# Review of a minibinder against the NADH-quinone reductase subunit F ferredoxin domain

The starting design was a 66-residue minibinder that rested its first two helices and their connecting loop against the 2Fe-2S ferredoxin-type domain of Na(+)-translocating NADH-quinone reductase subunit F from Chlamydia felis. All structures and binding outcomes here were computed, not measured.

Target sequence: CKLKINNDDSLTKTVDSGHSLLSSLLDSGIPIPSPCGGKATCKQCKVKIVKGADQPLETDRATFSKRQLEQGWRLSCQTKVQHDMNLEIEERY

Starting design: SPMVEIVINKMEMAEDPLDGIDVLEDAADDPAASAANAATYRRTAELLKTNPEKLEFARRIIAALR

In silico complex, binder last:
């Protein structure tokens, strides 16, 4: 699966399907905060999936407004990579 | 209450006043909300509609329900 980041082909990452989006981004060298370790309790692993966002999970619906869900906001630790996605990630180290 | 904590968290996650208004109007219509809390959610949503720069003040109003 390909993760296109910030509409920048040079930032596109090729990752295996079936793992969490959080772990796939971290393994690709993209730092995403996860102080709870991916348990969906700290909500800091948020990413914006501008293309290819799946239906929100209950953890997403408990975190984001309906407007944010429509814009593609998801918790990356709860999101499984199953297909190509386009992401917007504002923070870099 | 558990609902109030969810509303507080969603207000913290809101990045612009439209997100905040969406959270508050949805919470006001939720049958789990007490009548007093629903009135506060509605009043605060109207505040944000007329004062979009006051998102942080709206967060403080909602946090006070804790």
């Amino acid at each position: 699966c390909k993760l296109k980041i910030n509409n920048d082909d040079s930032l596109t990452k090729t990752v295996d399907s079936g793992h969490s989006l959080l772990s796939s981004l971290l393994d690709s060298g993209i730092p995403i905060p996860s102080p709870c370790g991916g348990k969906a309790t700290c909500k800091q692993c948020k990413v914006k999936i501008v293309k290819g966002a799946d239906q929100p999970l209950e953890t997403d619906r408990a975190t984001f407004s309906k407007r944010q869900l429509e814009q593609g906001w998801r918790l990356s630790c709860q999101t499984k990579v199953q297909h190509d996605m386009n992401l917007e990630i504002e923070e870099r180290y | 209450s558990p609902m109030v904590e969810i509303v507080i968290n969603k207000m913290e996650m809101a990045e612009d006043p439209l997100d905040g208004i969406d959270v508050l109007e949805d919470a006001a219509d939720d049958p789990a909300a007490s009548a007093a809390n629903a009135a506060t959610y509605r009043r605060t949503a109207e505040l944000l509609k007329t004062n979009p720069e006051k998102l942080e003040f709206a967060r403080r109003i909602i946090a006070a329900l804790r």

On binder helix 1, K10 hydrogen-bonded to the backbone of target R61, and M13 lay against target K43, K46 and T63. In the binder's loop, E15 and D16 formed salt bridges with target K46 and R67, respectively. Helix 2 set L18, D19, D22, V23 and D26 along the target's S65–Q68 stretch, presenting an acidic face to a basic patch.

1. The first variant was M13I/L18M/D19P/D22E. Besides its packing, M13 had a backbone hydrogen bond to target Q68, while L18, D19 and D22 all contacted target R67. The variant was annotated as affinity-lowering in the prediction and was dropped. It could not be placed reliably on the target. Proline may have disturbed helix 2 while removing a salt bridge, but no change was isolated.

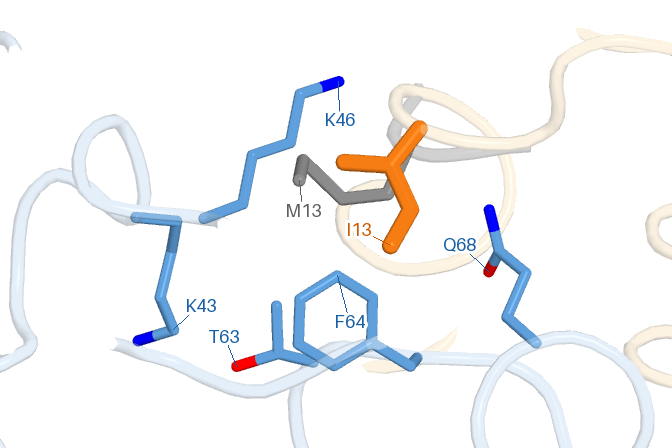
M13I overlaid on the earlier pose, with the old side chain gray, the new one orange and target K43, K46, T63, F64 and Q68 blue. Only one of the repeated predictions is pictured each time, with dashes for its possible hydrogen bonds; the description keeps to bonds found in a majority of the models.

2. E15→N changed the loop glutamate that paired with target K46 but also lay near target E90. The short version: better predicted binding, and this became the best design so far. N15 only brushed target K46, Q68 and W73, while binder K10 gained contact with target F64. Relief of repulsion from target E90 may have outweighed the lost salt bridge.

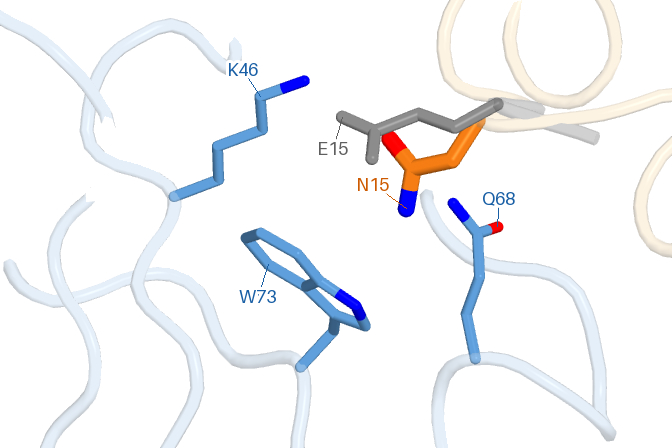
E15→N beside target K46, Q68 and W73.

3. N15→M put a longer, nonpolar side chain where asparagine had grazed target K46, Q68 and W73. Binding was predicted to be severely impaired, so N15 stayed. No dependable bound arrangement emerged. Methionine is also neutral, so removing the charge was apparently not enough; the loop may prefer a compact polar residue here.

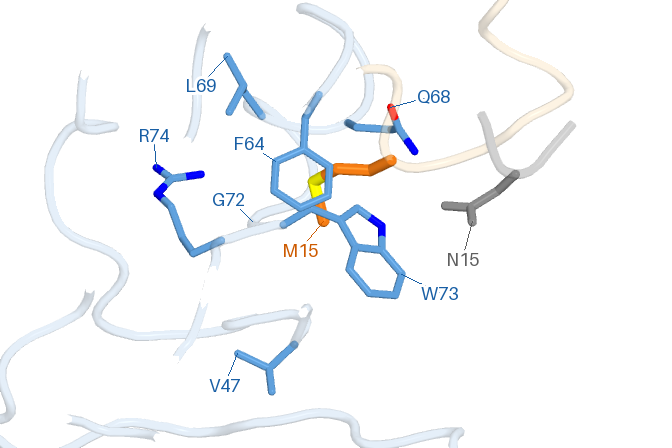
N15→M overlaid on the earlier pose, near target residues including F64, Q68 and W73.

4. N9F/A14L/D16S/D26E altered two light contacts, N9 with target K43, A62 and T63 and A14 with target Q68, plus the salt bridges from D16 and D26 to target R67 and K66. This variant was predicted to be strongly affinity-lowering and was set aside. Its placement was uncertain. Added bulk and lost loop charge were both plausible causes.

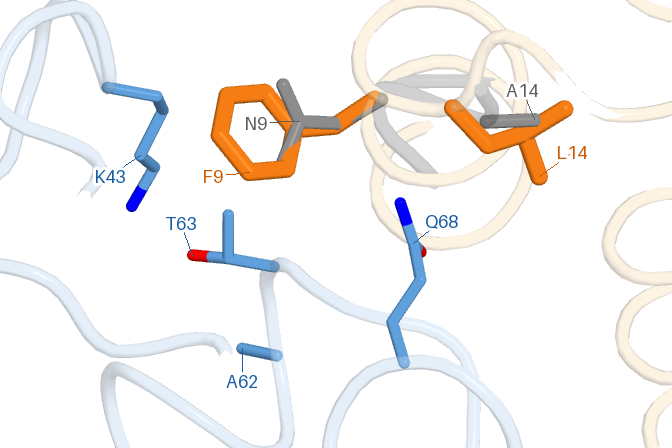
N9→F and A14→L overlaid on the earlier pose, with target K43, A62, T63 and Q68.

5. D16→A removed the loop carboxylate that paired with target R67. In short, much worse binding was expected, and D16 was kept. The model found no convincing position for the binder, suggesting that this charge pair helped anchor the loop.

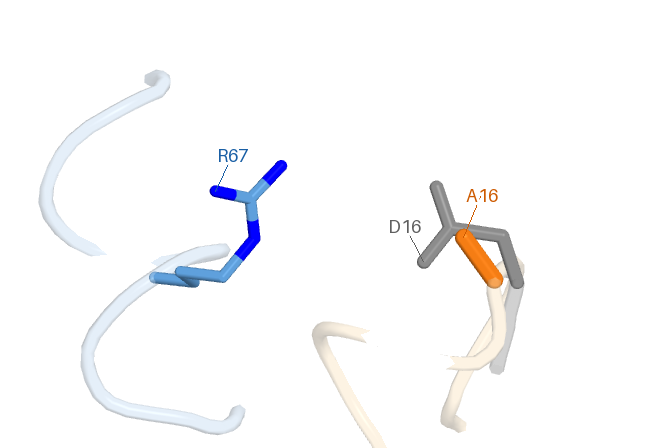
D16→A beside target R67.

6. M13→E placed an acid where methionine nestled among target K43, K46, T63 and F64. Modelled binding was greatly impaired, and M13 remained. The complex was too uncertain for its contacts to be read. Despite the two lysines, this site probably favored nonpolar packing against their carbon chains and the phenyl ring, where burying a charge would be costly.

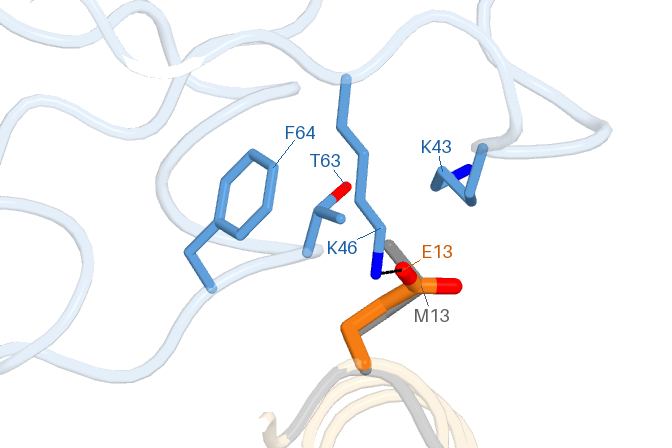
M13→E among target K43, K46, T63 and F64.

7. N9→T changed a helix 1 residue that only skimmed target K43, A62 and T63. The prediction marked it as strongly affinity-enhancing, and it joined N15 in the best design so far. T9 sat firmly against target K43, although binder D19 lost a hydrogen bond to target Q68. Threonine's methyl group may have given the lysine's carbon chain a better surface to rest on.

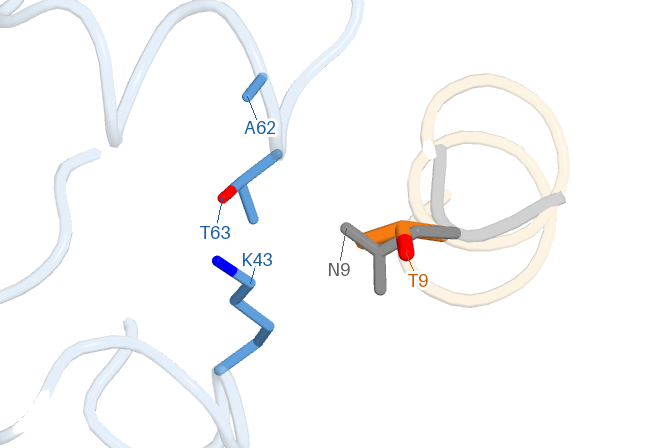
N9→T with target K43, A62 and T63.

8. T50→Q changed a helix 3 residue that made no lasting contact with the target. The short version of the prediction: likely no change, so T50 stayed. Glutamine did not engage the target either, which probably explained the indifference.

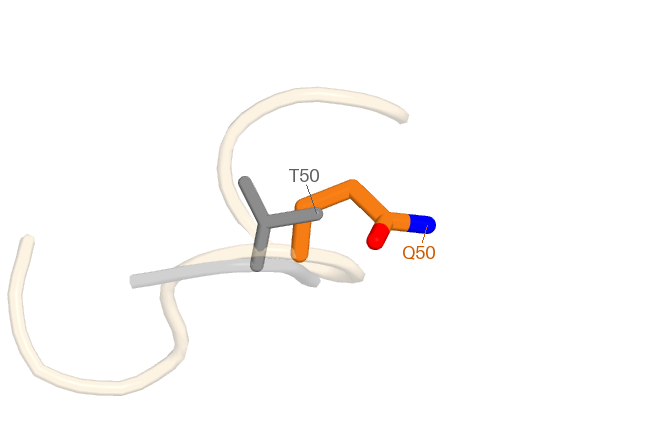
T50→Q, with no target residue near enough to draw.

9. K10M/N15K/D22W/V23Q spanned both interface helices and the loop. K10 had hydrogen-bonded to the backbone of target R61, and D22 to that of target K66 and R67. V23 had leaned on target S65, and N15 had made only glancing contacts. Predicted binding was badly impaired, and nothing was carried forward. No trustworthy pose resulted. Losing the hydrogen bonds of both helices to the target backbone was one possible cause.

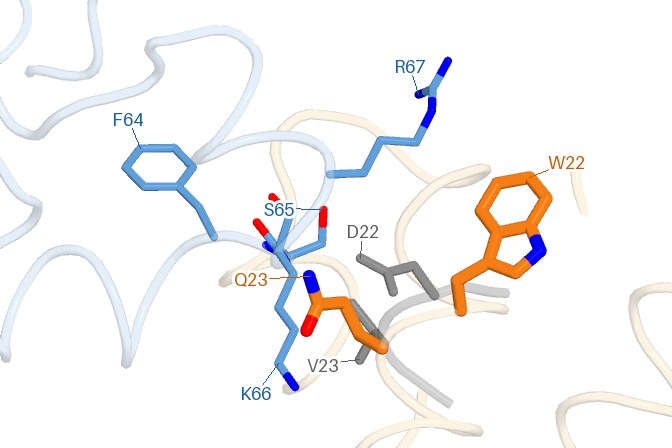
D22→W and V23→Q overlaid on the earlier pose, with target F64, S65, K66 and R67.

10. D16→E lengthened the acid paired with target R67 by one methylene. The variant was computed to be strongly affinity-lowering and was not kept. E16 retained the salt bridge, but binder D22 lost both its packing against target R67 and its hydrogen bond to that residue's backbone. In this background, the longer side chain may have shifted how helix 2 sat.

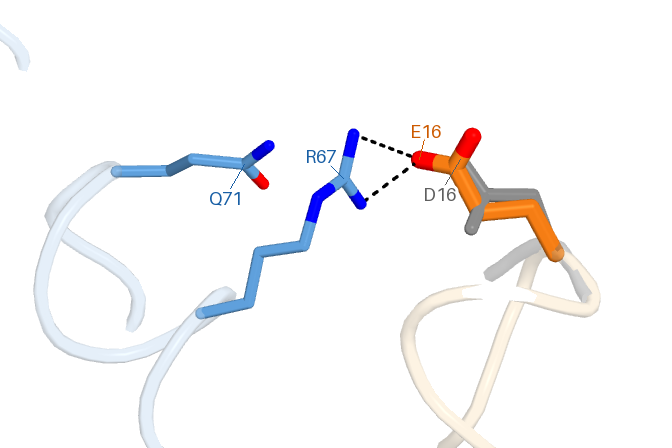
D16→E beside target R67 and Q71.

11. D16E/V23A/D29N/T50Q combined that same lengthening at target R67 with a trim of the valine against target S65 and two changes outside the interface. In brief, better binding was predicted, and all four entered the best design so far. E16 now lay against target R67 as well as pairing with it, and A23 scarcely reached target S65. Contact with target T63 passed from binder K10 to T9, and binder D22 kept its hold. The smaller A23 may have made room for the binder to accommodate E16, but neither V23→A nor D29→N was tested alone.

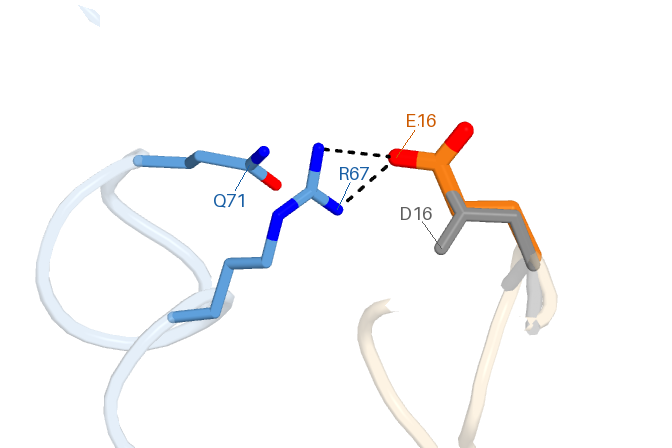
D16→E in the combined variant, with target R67 and Q71.

12. I6K/K10E/E16D/D26W changed I6, which touched target A62; K10, which engaged target R61, A62 and F64; and the acids paired with target R67 and K66. Computed binding was sharply impaired, and the variant was dropped. Its binding geometry was unresolved. Glutamate could not donate K10's hydrogen bond, nor tryptophan replace D26's salt bridge, so either may have contributed.

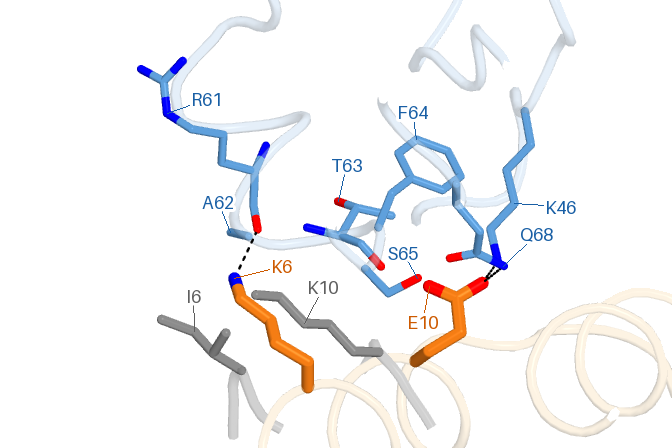
K10→E and I6→K near target residues including R61, A62, T63 and F64.

13. A14Y/D19Y/D22P/A23N replaced two alanines lightly touching target Q68 and S65, and two aspartates holding target R67. This variant was annotated as strongly affinity-lowering in the prediction and went no further. The binder could not be positioned with confidence. Lost acids, added bulk and a proline within helix 2 could each have played a part.

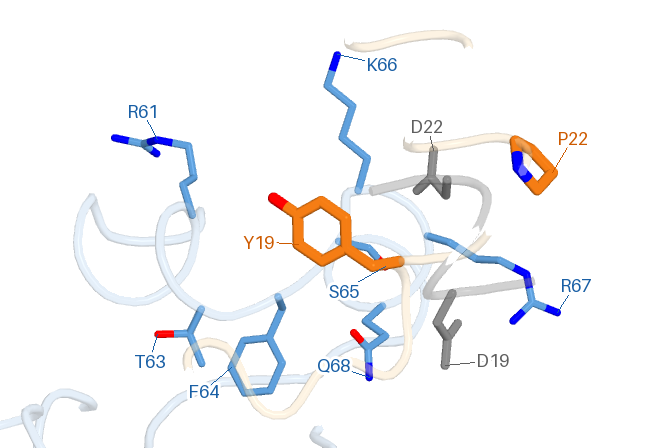
D19→Y and D22→P overlaid on the earlier pose, near target residues including S65, K66, R67 and Q68.

14. A14→M enlarged the loop alanine that just reached target Q68. The short version: much worse predicted binding, so A14 stayed. There was no reliable complex to inspect. Together with the leucine and tyrosine variants, which carried other changes, this suggested little room at position 14.

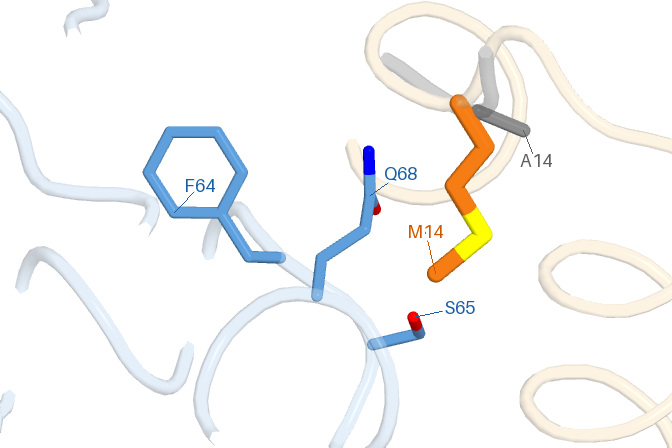
A14→M overlaid on the earlier pose, with target F64, S65 and Q68.

15. M13→H put a polar ring in place of the methionine against target K43, K46, T63 and F64. Binding was predicted to be impaired, and methionine was retained. H13 kept most contacts and added a hydrogen bond to the backbone of target K43, but no longer packed against target F64. Binder T9 also lost its packing with target K43. The new bond apparently did not repay the poorer nonpolar fit.

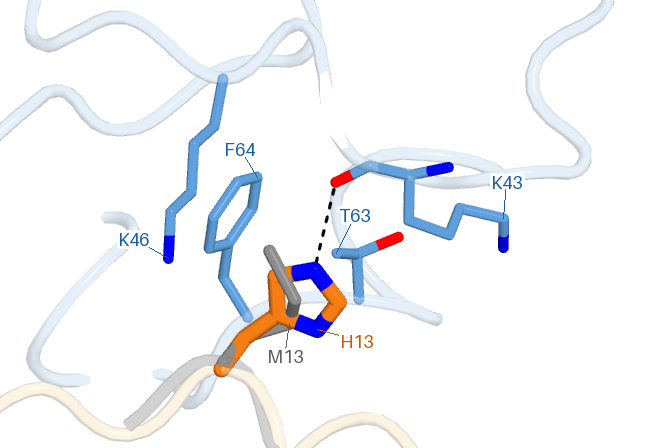
M13→H among target K43, K46, T63 and F64.

16. D22→Q altered the aspartate that rested against target S65 and R67 and hydrogen-bonded to the backbone of target K66 and R67. The change was modelled as strongly affinity-lowering and was discarded. No credible docking emerged. A short carboxylate suits backbone NH groups at the start of a target helix, and the longer, neutral glutamine probably could not cap them as well.

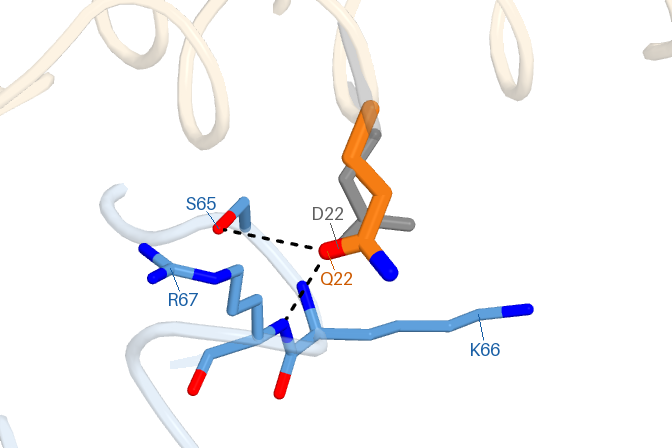
D22→Q beside target S65, K66 and R67.

17. D26→E extended the helix 2 acid that lay against target K66 and formed a salt bridge with it. Put briefly, worse binding was expected, and D26 stayed. E26 lost the salt bridge and made only faint contact with that lysine. With charge unchanged, reach and orientation were the likely cause.

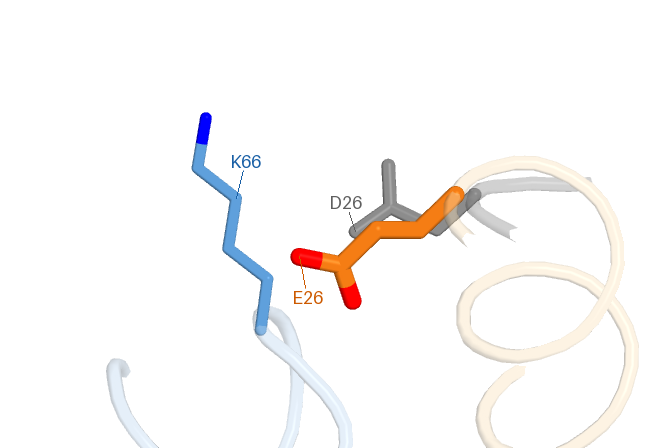
D26→E beside target K66.

18. T9→S removed the methyl group from the threonine seated against target K43 and T63. Predicted binding was heavily impaired, so T9 was kept. S9 only grazed target K43, A62 and T63, as asparagine had. This supported the inference that threonine's branched shape mattered, and that a hydroxyl alone was insufficient.

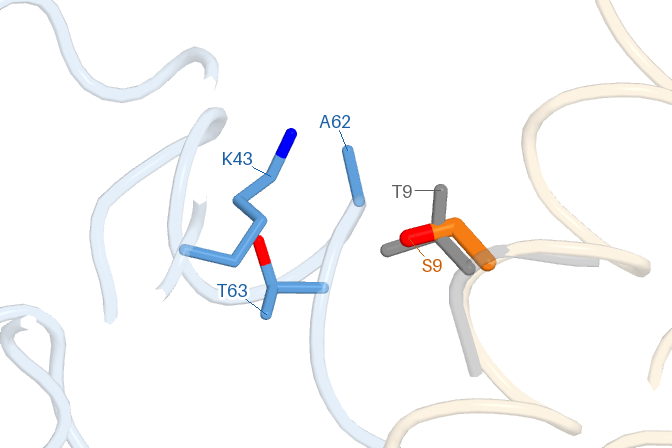
T9→S with target K43, A62 and T63.

The best design overall was variant 11, carrying N9T/E15N/D16E/V23A/D29N/T50Q relative to the start. It was predicted to bind far better than the starting design, and its interface was modelled with confidence.

Final design: SPMVEIVITKMEMANEPLDGIDALEDAANDPAASAANAATYRRTAELLKQNPEKLEFARRIIAALR

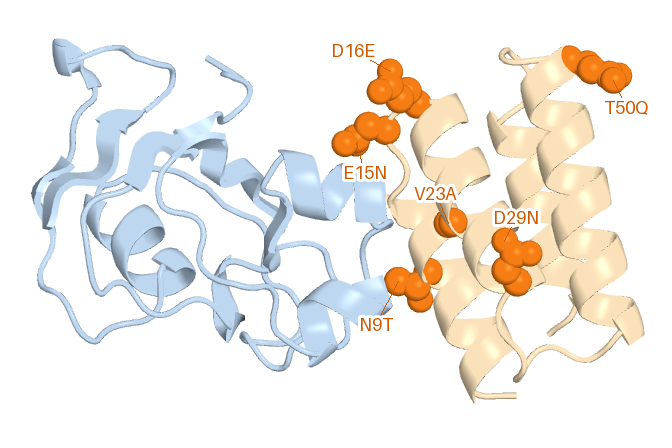
The final complex, with the target pale blue, the binder pale orange and side chains that differ from the start as orange spheres.

On binder helix 1, the predictions favored close packing: threonine at 9 against target K43 and T63, and methionine at 13 reaching those residues as well as target K46 and F64. Binder I6 covered target A62, and K10 hydrogen-bonded to the backbone of target R61, although neither was varied alone.

On the loop and helix 2, they favored precisely placed acids: aspartate at 22 for the backbone of target K66 and R67, aspartate at 26 for the target K66 side chain, and an acid at 16 for target R67. Binder L18 and D19 also held that arginine but were changed only in groups. Glutamate at 16 was favored only alongside V23A/D29N/T50Q, so those changes are best carried together. Elsewhere in the loop, alanine at 14 and asparagine at 15 fared best.

The predictions argued against charged or polar replacements at binder position 13, bulk at 14, methionine or glutamate at 15, serine or asparagine at 9, loss of the acid at 16, and longer side chains at 22 or 26. Even on this basic surface, side-chain length and fit appeared to matter alongside charge.